# Reshaping a nanobody against a bacterial DNA-binding protein

An isoleucine on one of the target's helices lay at the middle of this site, where the starting nanobody reached it from both CDR2 and CDR3. Around it were other hydrophobic side chains, a short loop with an accessible backbone, and a polar rim. The target was a bacterial DNA-binding protein, possibly a single domain of it.

Target sequence: MVDKLIKRKEAAEMLGISLDTLDHARMEGLITYVQYVENGCVYFTEVGLQEYIARSTHRARPKDNNPTFRKKRTARSEIRHR

Starting nanobody: QVQLVESGGGVVQPGRSLRLSCAASGSISNIKAMGWYRQAPGKQRELVASIFLLFDSTNYADSVKGRFTISRDNSKNTMYLQMNSLKPEDTAVYYCYAYHVDKDDDGRELKYNYWGQGTQVTVSS

Predicted complex (target, then binder):
Amino acid sequence: MVDKLIKRKEAAEMLGISLDTLDHARMEGLITYVQYVENGCVYFTEVGLQEYIARSTHRARPKDNNPTFRKKRTARSEIRHR
Amino acid sequence: QVQLVESGGGVVQPGRSLRLSCAASGSISNIKAMGWYRQAPGKQRELVASIFLLFDSTNYADSVKGRFTISRDNSKNTMYLQMNSLKPEDTAVYYCYAYHVDKDDDGRELKYNYWGQGTQVTVSS
Repeated sequence: MVDKLIKRKEAAEMLGISLDTLDHARMEGLITYVQYVENGCVYFTEVGLQEYIARSTHRARPKDNNPTFRKKRTARSEIRHR
Repeated sequence: QVQLVESGGGVVQPGRSLRLSCAASGSISNIKAMGWYRQAPGKQRELVASIFLLFDSTNYADSVKGRFTISRDNSKNTMYLQMNSLKPEDTAVYYCYAYHVDKDDDGRELKYNYWGQGTQVTVSS
């Protein structure tokens, strides 16, 4: 059975990311895609989207509901600015 | 800031059913997908079932297709895994997960997986 193909825009919406983020993930080999013709349309599968979630997500955030540690959350964001 | 609590595990005989629950709390509006993984002793964690919230699109491991059903109750922020026709090879710790996307101050997408603590399912004679 061939997996149902998901258009690029729909895949980005399902993953909660921008098209630019999705394109970069595809180019970096972080997400499985289907392309029948070189430089042609790109499609995705639900299995591929799930693999992306499993591979590209970060660890669960620490418990940071404590107001005194809200700045630690900002510091974690700054780590990604390298 | 998502907390996930699994329940419903136990010891059952082959051929019987169990229903696992995963209650989500906290910042749940940014969850984009949820699902279940399982891990048997000495094995790698494997995907069992998932659901993408946008279209309620479901996916199942081949070994559980036709026996397991994932569903959601939006009014309770709870996800379920109905496990029918259980087999000894289904024995594992089952983990609920939630895929969450947020943005930092620069608009960059921060992608997280949150995990429950796990619930044991044992299928044996």

Every structure and binding outcome here came from prediction, with nothing measured. Residues are numbered sequentially along each chain, not by an antibody scheme. Each candidate was made from the running best and compared with it, beginning with the starting nanobody.

## Along CDR3

The first candidate carried Tyr99Lys/Val101Ser. The binder's Tyr99 had hydrogen-bonded to the backbone of the target's Leu15 and packed against Leu15, Ile53 and Thr57, while Val101 rested on target Gly16. Computed binding went down sharply, and no reliable pose emerged. Putting a charge and a small polar group in place of a ring and a hydrophobic side chain probably left this patch poorly covered, though the two effects could not be separated.

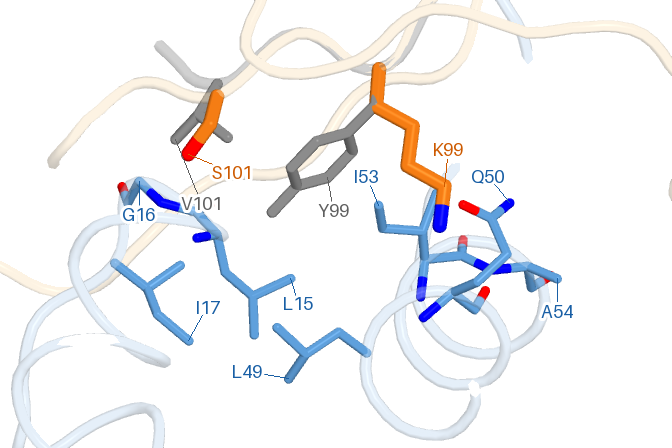
Tyr99Lys/Val101Ser is laid onto the earlier pose near target Leu15, Gly16 and Ile53, with old side chains gray, new ones orange and target residues blue. In every panel, a dashed line is a polar contact in that particular model; the text goes by what most predictions agree on, which may be fewer bonds.

Arg108His changed a CDR3 residue that had no consistent contact with the target. Predicted binding stayed about level, and the mutation was not kept. The histidine found no lasting partner either, which suggested that this position contributed little.

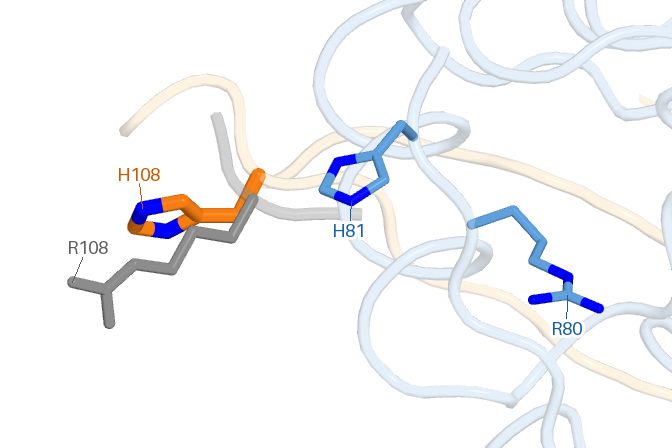
Arg108His is shown with target Arg80 and His81.

In Asp104Ser/Tyr114Gly, the binder's Asp104 had been free of steady contacts and Tyr114 had only grazed target Ala60. The candidate scored about the same as the running best and was set aside. Ser104 remained unengaged and Gly114 still grazed Ala60, so the aromatic ring had apparently added little.

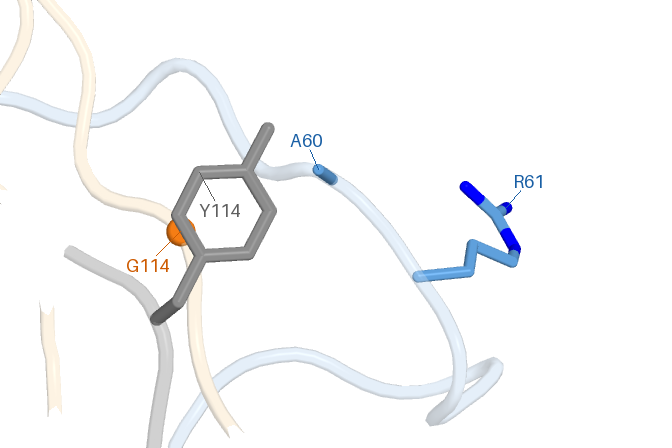
Tyr114Gly is shown with target Ala60 and Arg61.

## CDR1 and CDR2 against the target helices

Leu54Asp replaced a CDR2 leucine that packed against the target's Glu13 and Met14. It was predicted to weaken binding, and the complex could not be modelled with confidence. Aspartate offers little nonpolar surface to a methionine, and its charge may also have been unwelcome beside Glu13.

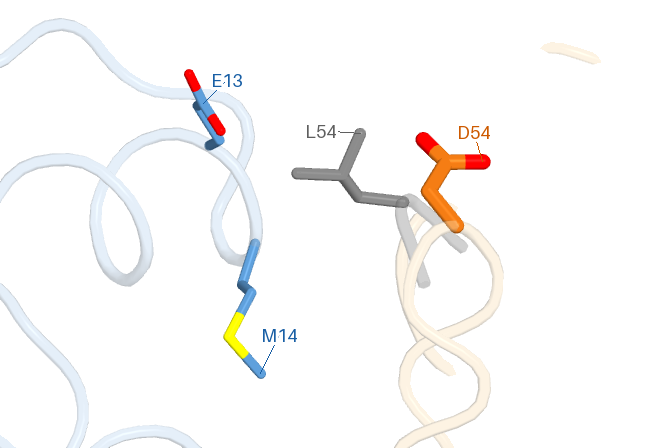
Leu54Asp is shown with target Glu13 and Met14.

In CDR1, Ala33Phe enlarged a side chain that had scarcely reached the target's Ile53. Computed binding went up, and this candidate became the running best. Phe33 packed against target Gln50 and Ile53. The pose shifted, and the binder's Tyr97 gave up its hydrogen bond to Gln50 while gaining packing on Ile53. The ring probably filled space that alanine had left open over the helix.

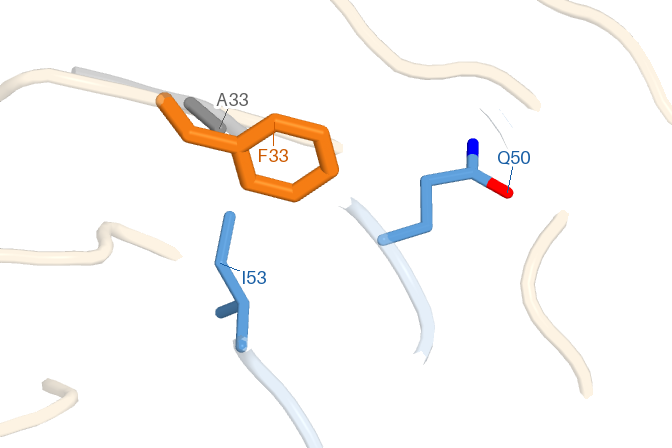
Ala33Phe is shown with target Gln50 and Ile53.

Asn59Gly removed a CDR2 side chain that brushed the target's Glu46, Val47 and Gln50. Computed binding hardly moved, and Asn59 was retained. The glycine made no steady contact, so those light touches seemed dispensable in this pose.

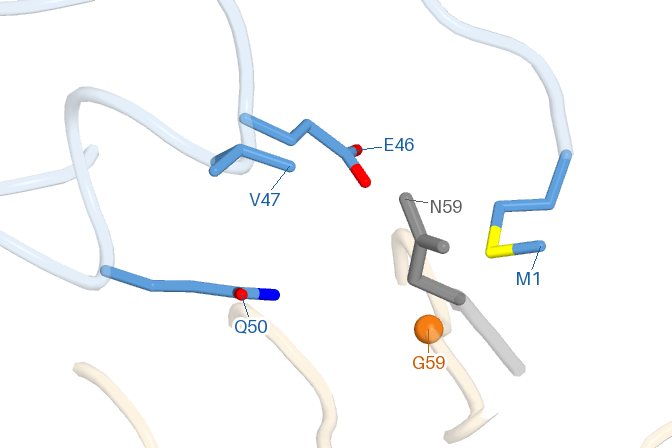
Asn59Gly is shown with target Glu46, Val47 and Gln50.

Leu54Asn/Asp102Leu paired a change to the leucine on target Glu13 and Met14 with one at a CDR3 position that had no regular partner. The candidate scored below the running best and gave no dependable pose. Leu102 could have contributed, but both a charged and a neutral polar residue at 54 had now accompanied a loss. The missing hydrophobic packing was the simplest explanation for both.

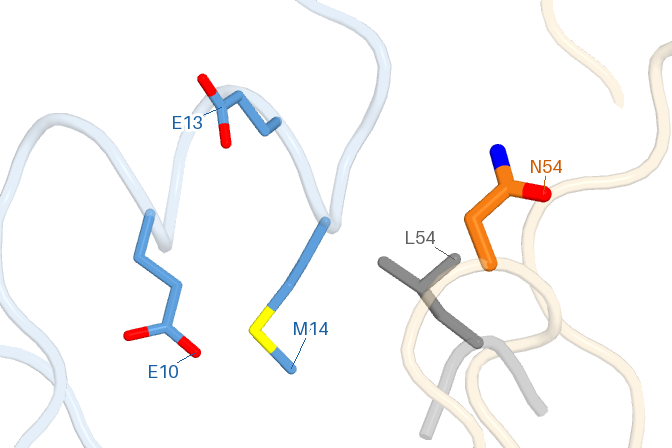
Leu54Asn is shown with target Glu10, Glu13 and Met14.

## CDR3 between the Gly16 loop and His58

Tyr97Met/Glu109Asp altered both sides of CDR3. Tyr97 had packed on the target's Ile53. Glu109 had packed on target Ile17 and Thr21, with hydrogen bonds to Thr21 and the backbone of Ser18. The pair was predicted to strengthen binding and was carried forward.

Met97 only skimmed Ile53, whereas Asp109 kept the glutamate's contacts and added a hydrogen bond to the Ser18 side chain. The binder's Val101 gained packing on Gly16, and Lys111 packed on Ile17 and Tyr52 while losing a hydrogen bond to Tyr52. A short carboxylate is well suited to serine and threonine hydroxyls near the start of a helix. That may have explained the gain, although neither mutation was tested alone.

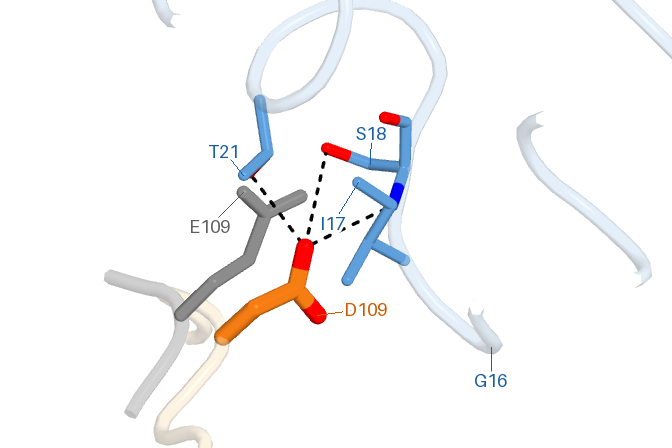
Glu109Asp is shown with target Ile17, Ser18 and Thr21.

Next came Lys111Pro/Tyr112Glu. The binder's Lys111 had lain against target Ile17, Tyr52 and Thr57 and formed a backbone-to-backbone hydrogen bond with His58, on which Tyr112 also packed. Computed binding rose, making this the running best. In the shifted pose, Pro111 only brushed target Tyr52 and Ser56, Glu112 had no steady contact, and the binder's Tyr114 lost its packing on Ala60. The contacts did not explain the gain. Proline may have stiffened the loop, or the more negative charge may have suited the target's nearby arginines.

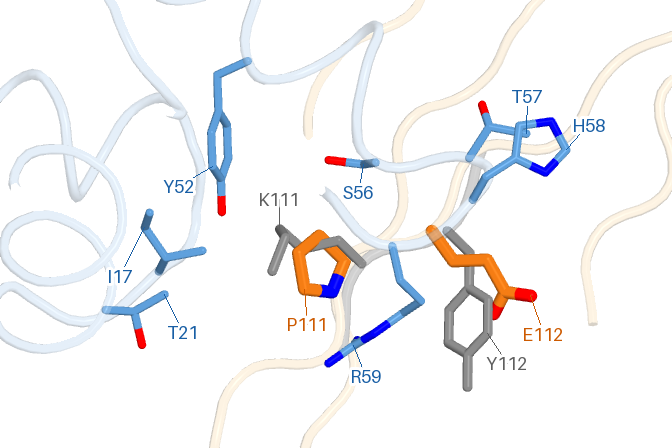
Lys111Pro/Tyr112Glu is shown with target Ile17, Tyr52, Ser56, Thr57 and His58.

Val101Gln lengthened a CDR3 side chain that by then packed on the target's Ile17. The mutation was predicted to diminish binding greatly. Gln101 packed on both Gly16 and Ile17, the pose moved, and the binder's Phe52 gained contact with target Glu46. Touching more of the target was therefore no guide to the outcome. A flexible amide probably fitted this spot less well than a compact hydrophobic group.

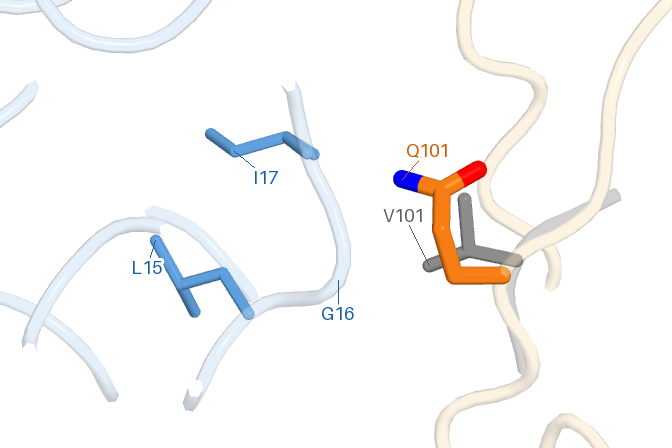
Val101Gln is shown with target Leu15, Gly16 and Ile17, with the old binder laid onto the new pose.

Ser57Gly/Asp109Gly removed two polar side chains. Ser57 in CDR2 had hydrogen-bonded to the target's Glu46, and Asp109 had bonded to Ser18 and Thr21 while packing on Ile17 and Thr21. This candidate scored far below the running best. Gly57 barely reached Glu46, and Gly109 merely grazed Gly16 and Ile17. As the pose shifted, the binder's Val101 came off Ile17 and Phe55 settled on Met14. Losing the aspartate's hydrogen bonds was a likely cause, though Gly57 may have shared in it.

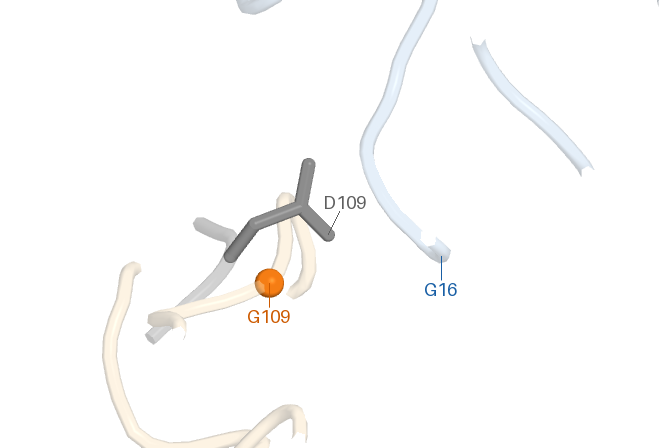
Asp109Gly is shown with target Gly16, with the old binder laid onto the new pose.

Tyr99Met/Val101Leu put nonpolar side chains at both positions. Tyr99 had been bonded to the backbone of target Leu15 and packed on Leu15 and Ile53, with Val101 on Ile17. Computed binding fell steeply, and the model settled on no trustworthy pose. Hydrophobic character alone was apparently not enough. Methionine lacks both the ring and the hydrogen-bond donor of tyrosine, and leucine may have been too long for the space at 101.

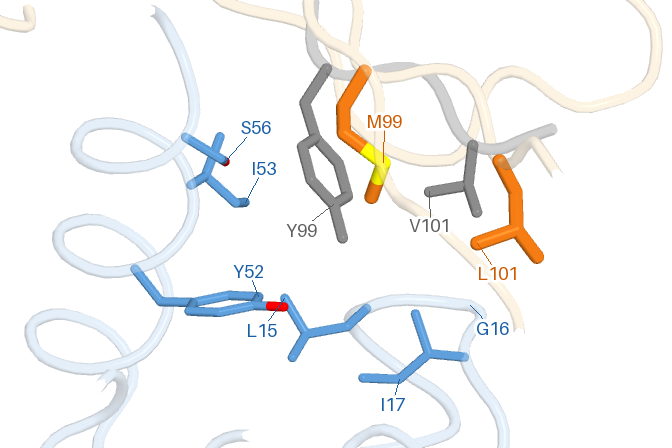
Tyr99Met/Val101Leu is shown with target Leu15, Gly16, Ile17 and Ile53.

Ser50Gly/Asp109Leu changed a CDR2 serine in light contact with the target's Gln50, along with the aspartate bonded to target Ser18 and Thr21. The pair was predicted to weaken binding substantially. Gly50 still grazed Gln50, and Leu109 packed on Ile17 and Ser18 without hydrogen bonds. The pose changed, taking the binder's Val101 off Ile17 and bringing its Phe52 onto Glu46 and Asn59 onto Gln50. Leucine has roughly the shape of aspartate, so the result suggested a need for the polar group, with Gly50 as a possible second cause.

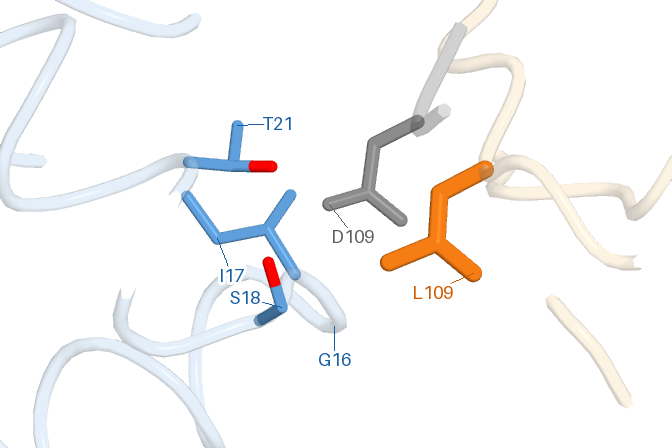
Asp109Leu is shown with target Ile17, Ser18 and Thr21.

## The Leu15 and Ile53 patch and its rim

Tyr99Trp exchanged the ring that packed on target Leu15 and Ile53 and donated a hydrogen bond to the Leu15 backbone. It was predicted to boost binding, and the candidate took over as the running best. Trp99 preserved those interactions and also reached target Tyr52 and His58. The larger indole probably covered more of the patch while its NH supplied the donor.

The pose adjusted as well, with the binder's Tyr37 packing on Ala54, Met97 on Ile53 and Pro111 on His58. The binder's Ser57 lost its hydrogen bond to Glu46, and Asn113 its packing on Thr57, so neither contact appeared essential.

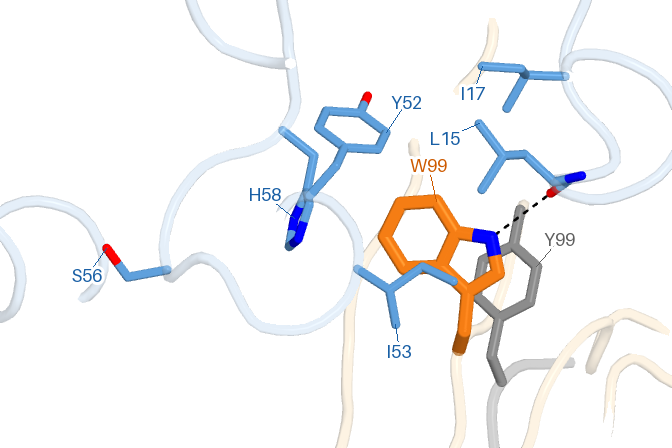
Tyr99Trp is shown with target Leu15, Tyr52, Ile53 and His58.

Asp104Asn/Glu112Asp made conservative changes to binder residues that lightly touched the target's Arg59 and His58, respectively. Predicted binding was essentially unchanged, and neither mutation was adopted. Asn104 had no steady contact and Asp112 still brushed His58, as might be expected for similar polar groups at the rim.

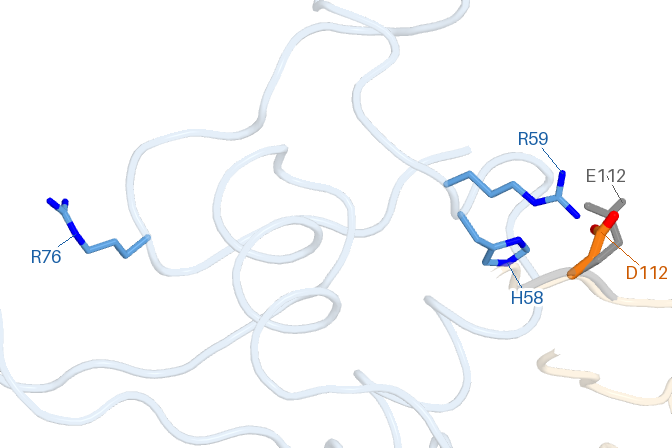
Glu112Asp is shown with target His58, Arg59 and Arg76.

In Met97Ile/Asp109Phe, the methionine had packed on target Ile53, and the aspartate had held its place against Ile17, Ser18 and Thr21. Computed binding dropped a long way, with no convincing pose. Phenylalanine is bulky and cannot make the aspartate's hydrogen bonds, which fitted the glycine and leucine results at 109. The effect of Ile97 itself remained unknown.

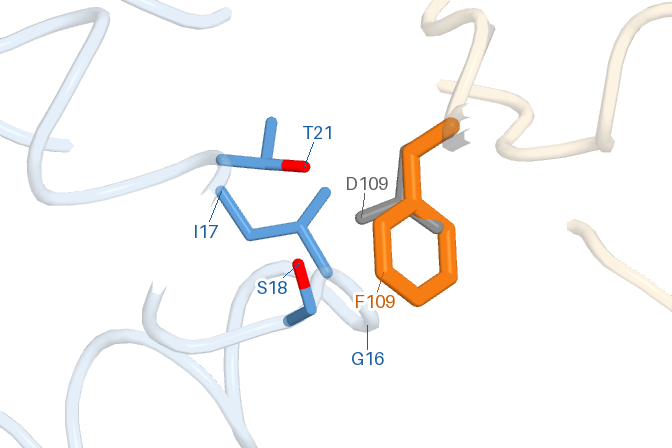
Asp109Phe is laid onto the earlier pose near target Ile17, Ser18 and Thr21.

Glu112Val replaced a binder residue that made only glancing contact with the target's His58. The candidate scored far below the running best. Val112 packed on His58, but the binder's Trp99 and Pro111 both lost their packing there, and Asn113 lost a hydrogen bond to the Arg55 backbone. New CDR2 contacts, from Ser50 and Phe52 to target Gln50 and from Phe55 to Glu10, did not compensate. Tyrosine had occupied 112 before Pro111 arrived, but in this version of the loop a branched hydrophobic residue may have displaced more useful neighbours. Loss of the negative charge could also have mattered.

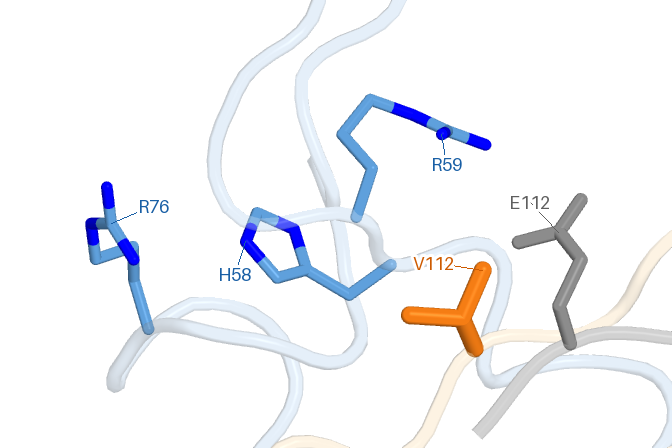
Glu112Val is shown with target His58, Arg59 and Arg76.

Trp99Ala cut back the side chain that spanned target Leu15, Tyr52, Ile53 and His58 and bonded to the Leu15 backbone. It was predicted to diminish binding severely, and no reliable pose remained. A methyl group could supply neither the broad packing nor the hydrogen bond, so this single mutation supported a central role for position 99.

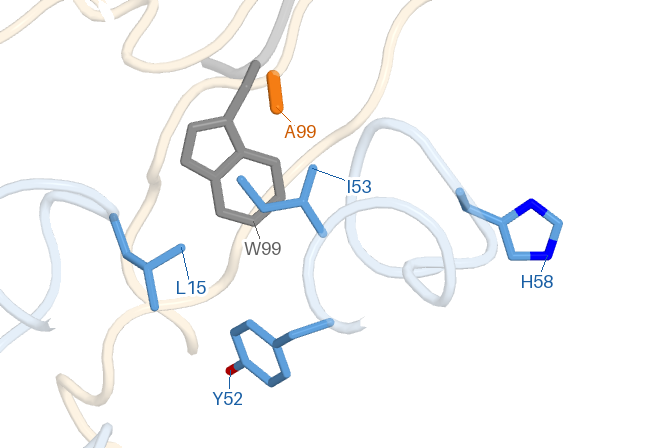
Trp99Ala is shown with target Leu15, Tyr52, Ile53 and His58.

## The assembled interface

The best design overall was the Tyr99Trp candidate, carrying Ala33Phe/Tyr97Met/Tyr99Trp/Glu109Asp/Lys111Pro/Tyr112Glu. Its predicted binding was far above that of the starting nanobody, and its interface was modelled with confidence.

Final nanobody: QVQLVESGGGVVQPGRSLRLSCAASGSISNIKFMGWYRQAPGKQRELVASIFLLFDSTNYADSVKGRFTISRDNSKNTMYLQMNSLKPEDTAVYYCMAWHVDKDDDGRDLPENYWGQGTQVTVSS

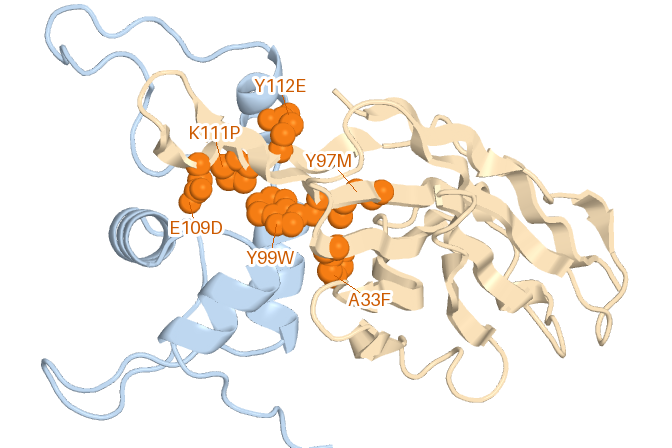
The whole final complex is shown with the target pale blue, the binder pale orange and the side chains that differ from the start as orange spheres.

## What the target wanted from a binder

The predictions favored hydrophobic cover over the target's Leu15 and Ile53. This meant a large aromatic residue with a hydrogen-bond donor at binder position 99, where tryptophan did best, and a phenylalanine at 33. The binder's Met97 and Phe52 also packed on Ile53, and Asn113 bonded to its backbone, although their individual contributions were not isolated.

Around that core, the predictions favored a compact valine at 101 against target Gly16 and Ile17, a leucine at 54 beside Glu13, and a carboxylate at 109 for Ser18 and Thr21, with aspartate in the best design. Near target His58, they favored proline at 111 together with an acidic residue at 112. The changes tried at binder positions 59, 104, 108 and 114 made little computed difference.

The choices to avoid, by the same predictions, were small or nonaromatic residues at 99, polar residues at 54 or 101, glycine or hydrophobic residues at 109, and valine at 112. The case against Ala99, Asp54, Gln101 and Val112 came from single mutations, while the rest depended on pairs and was less certain.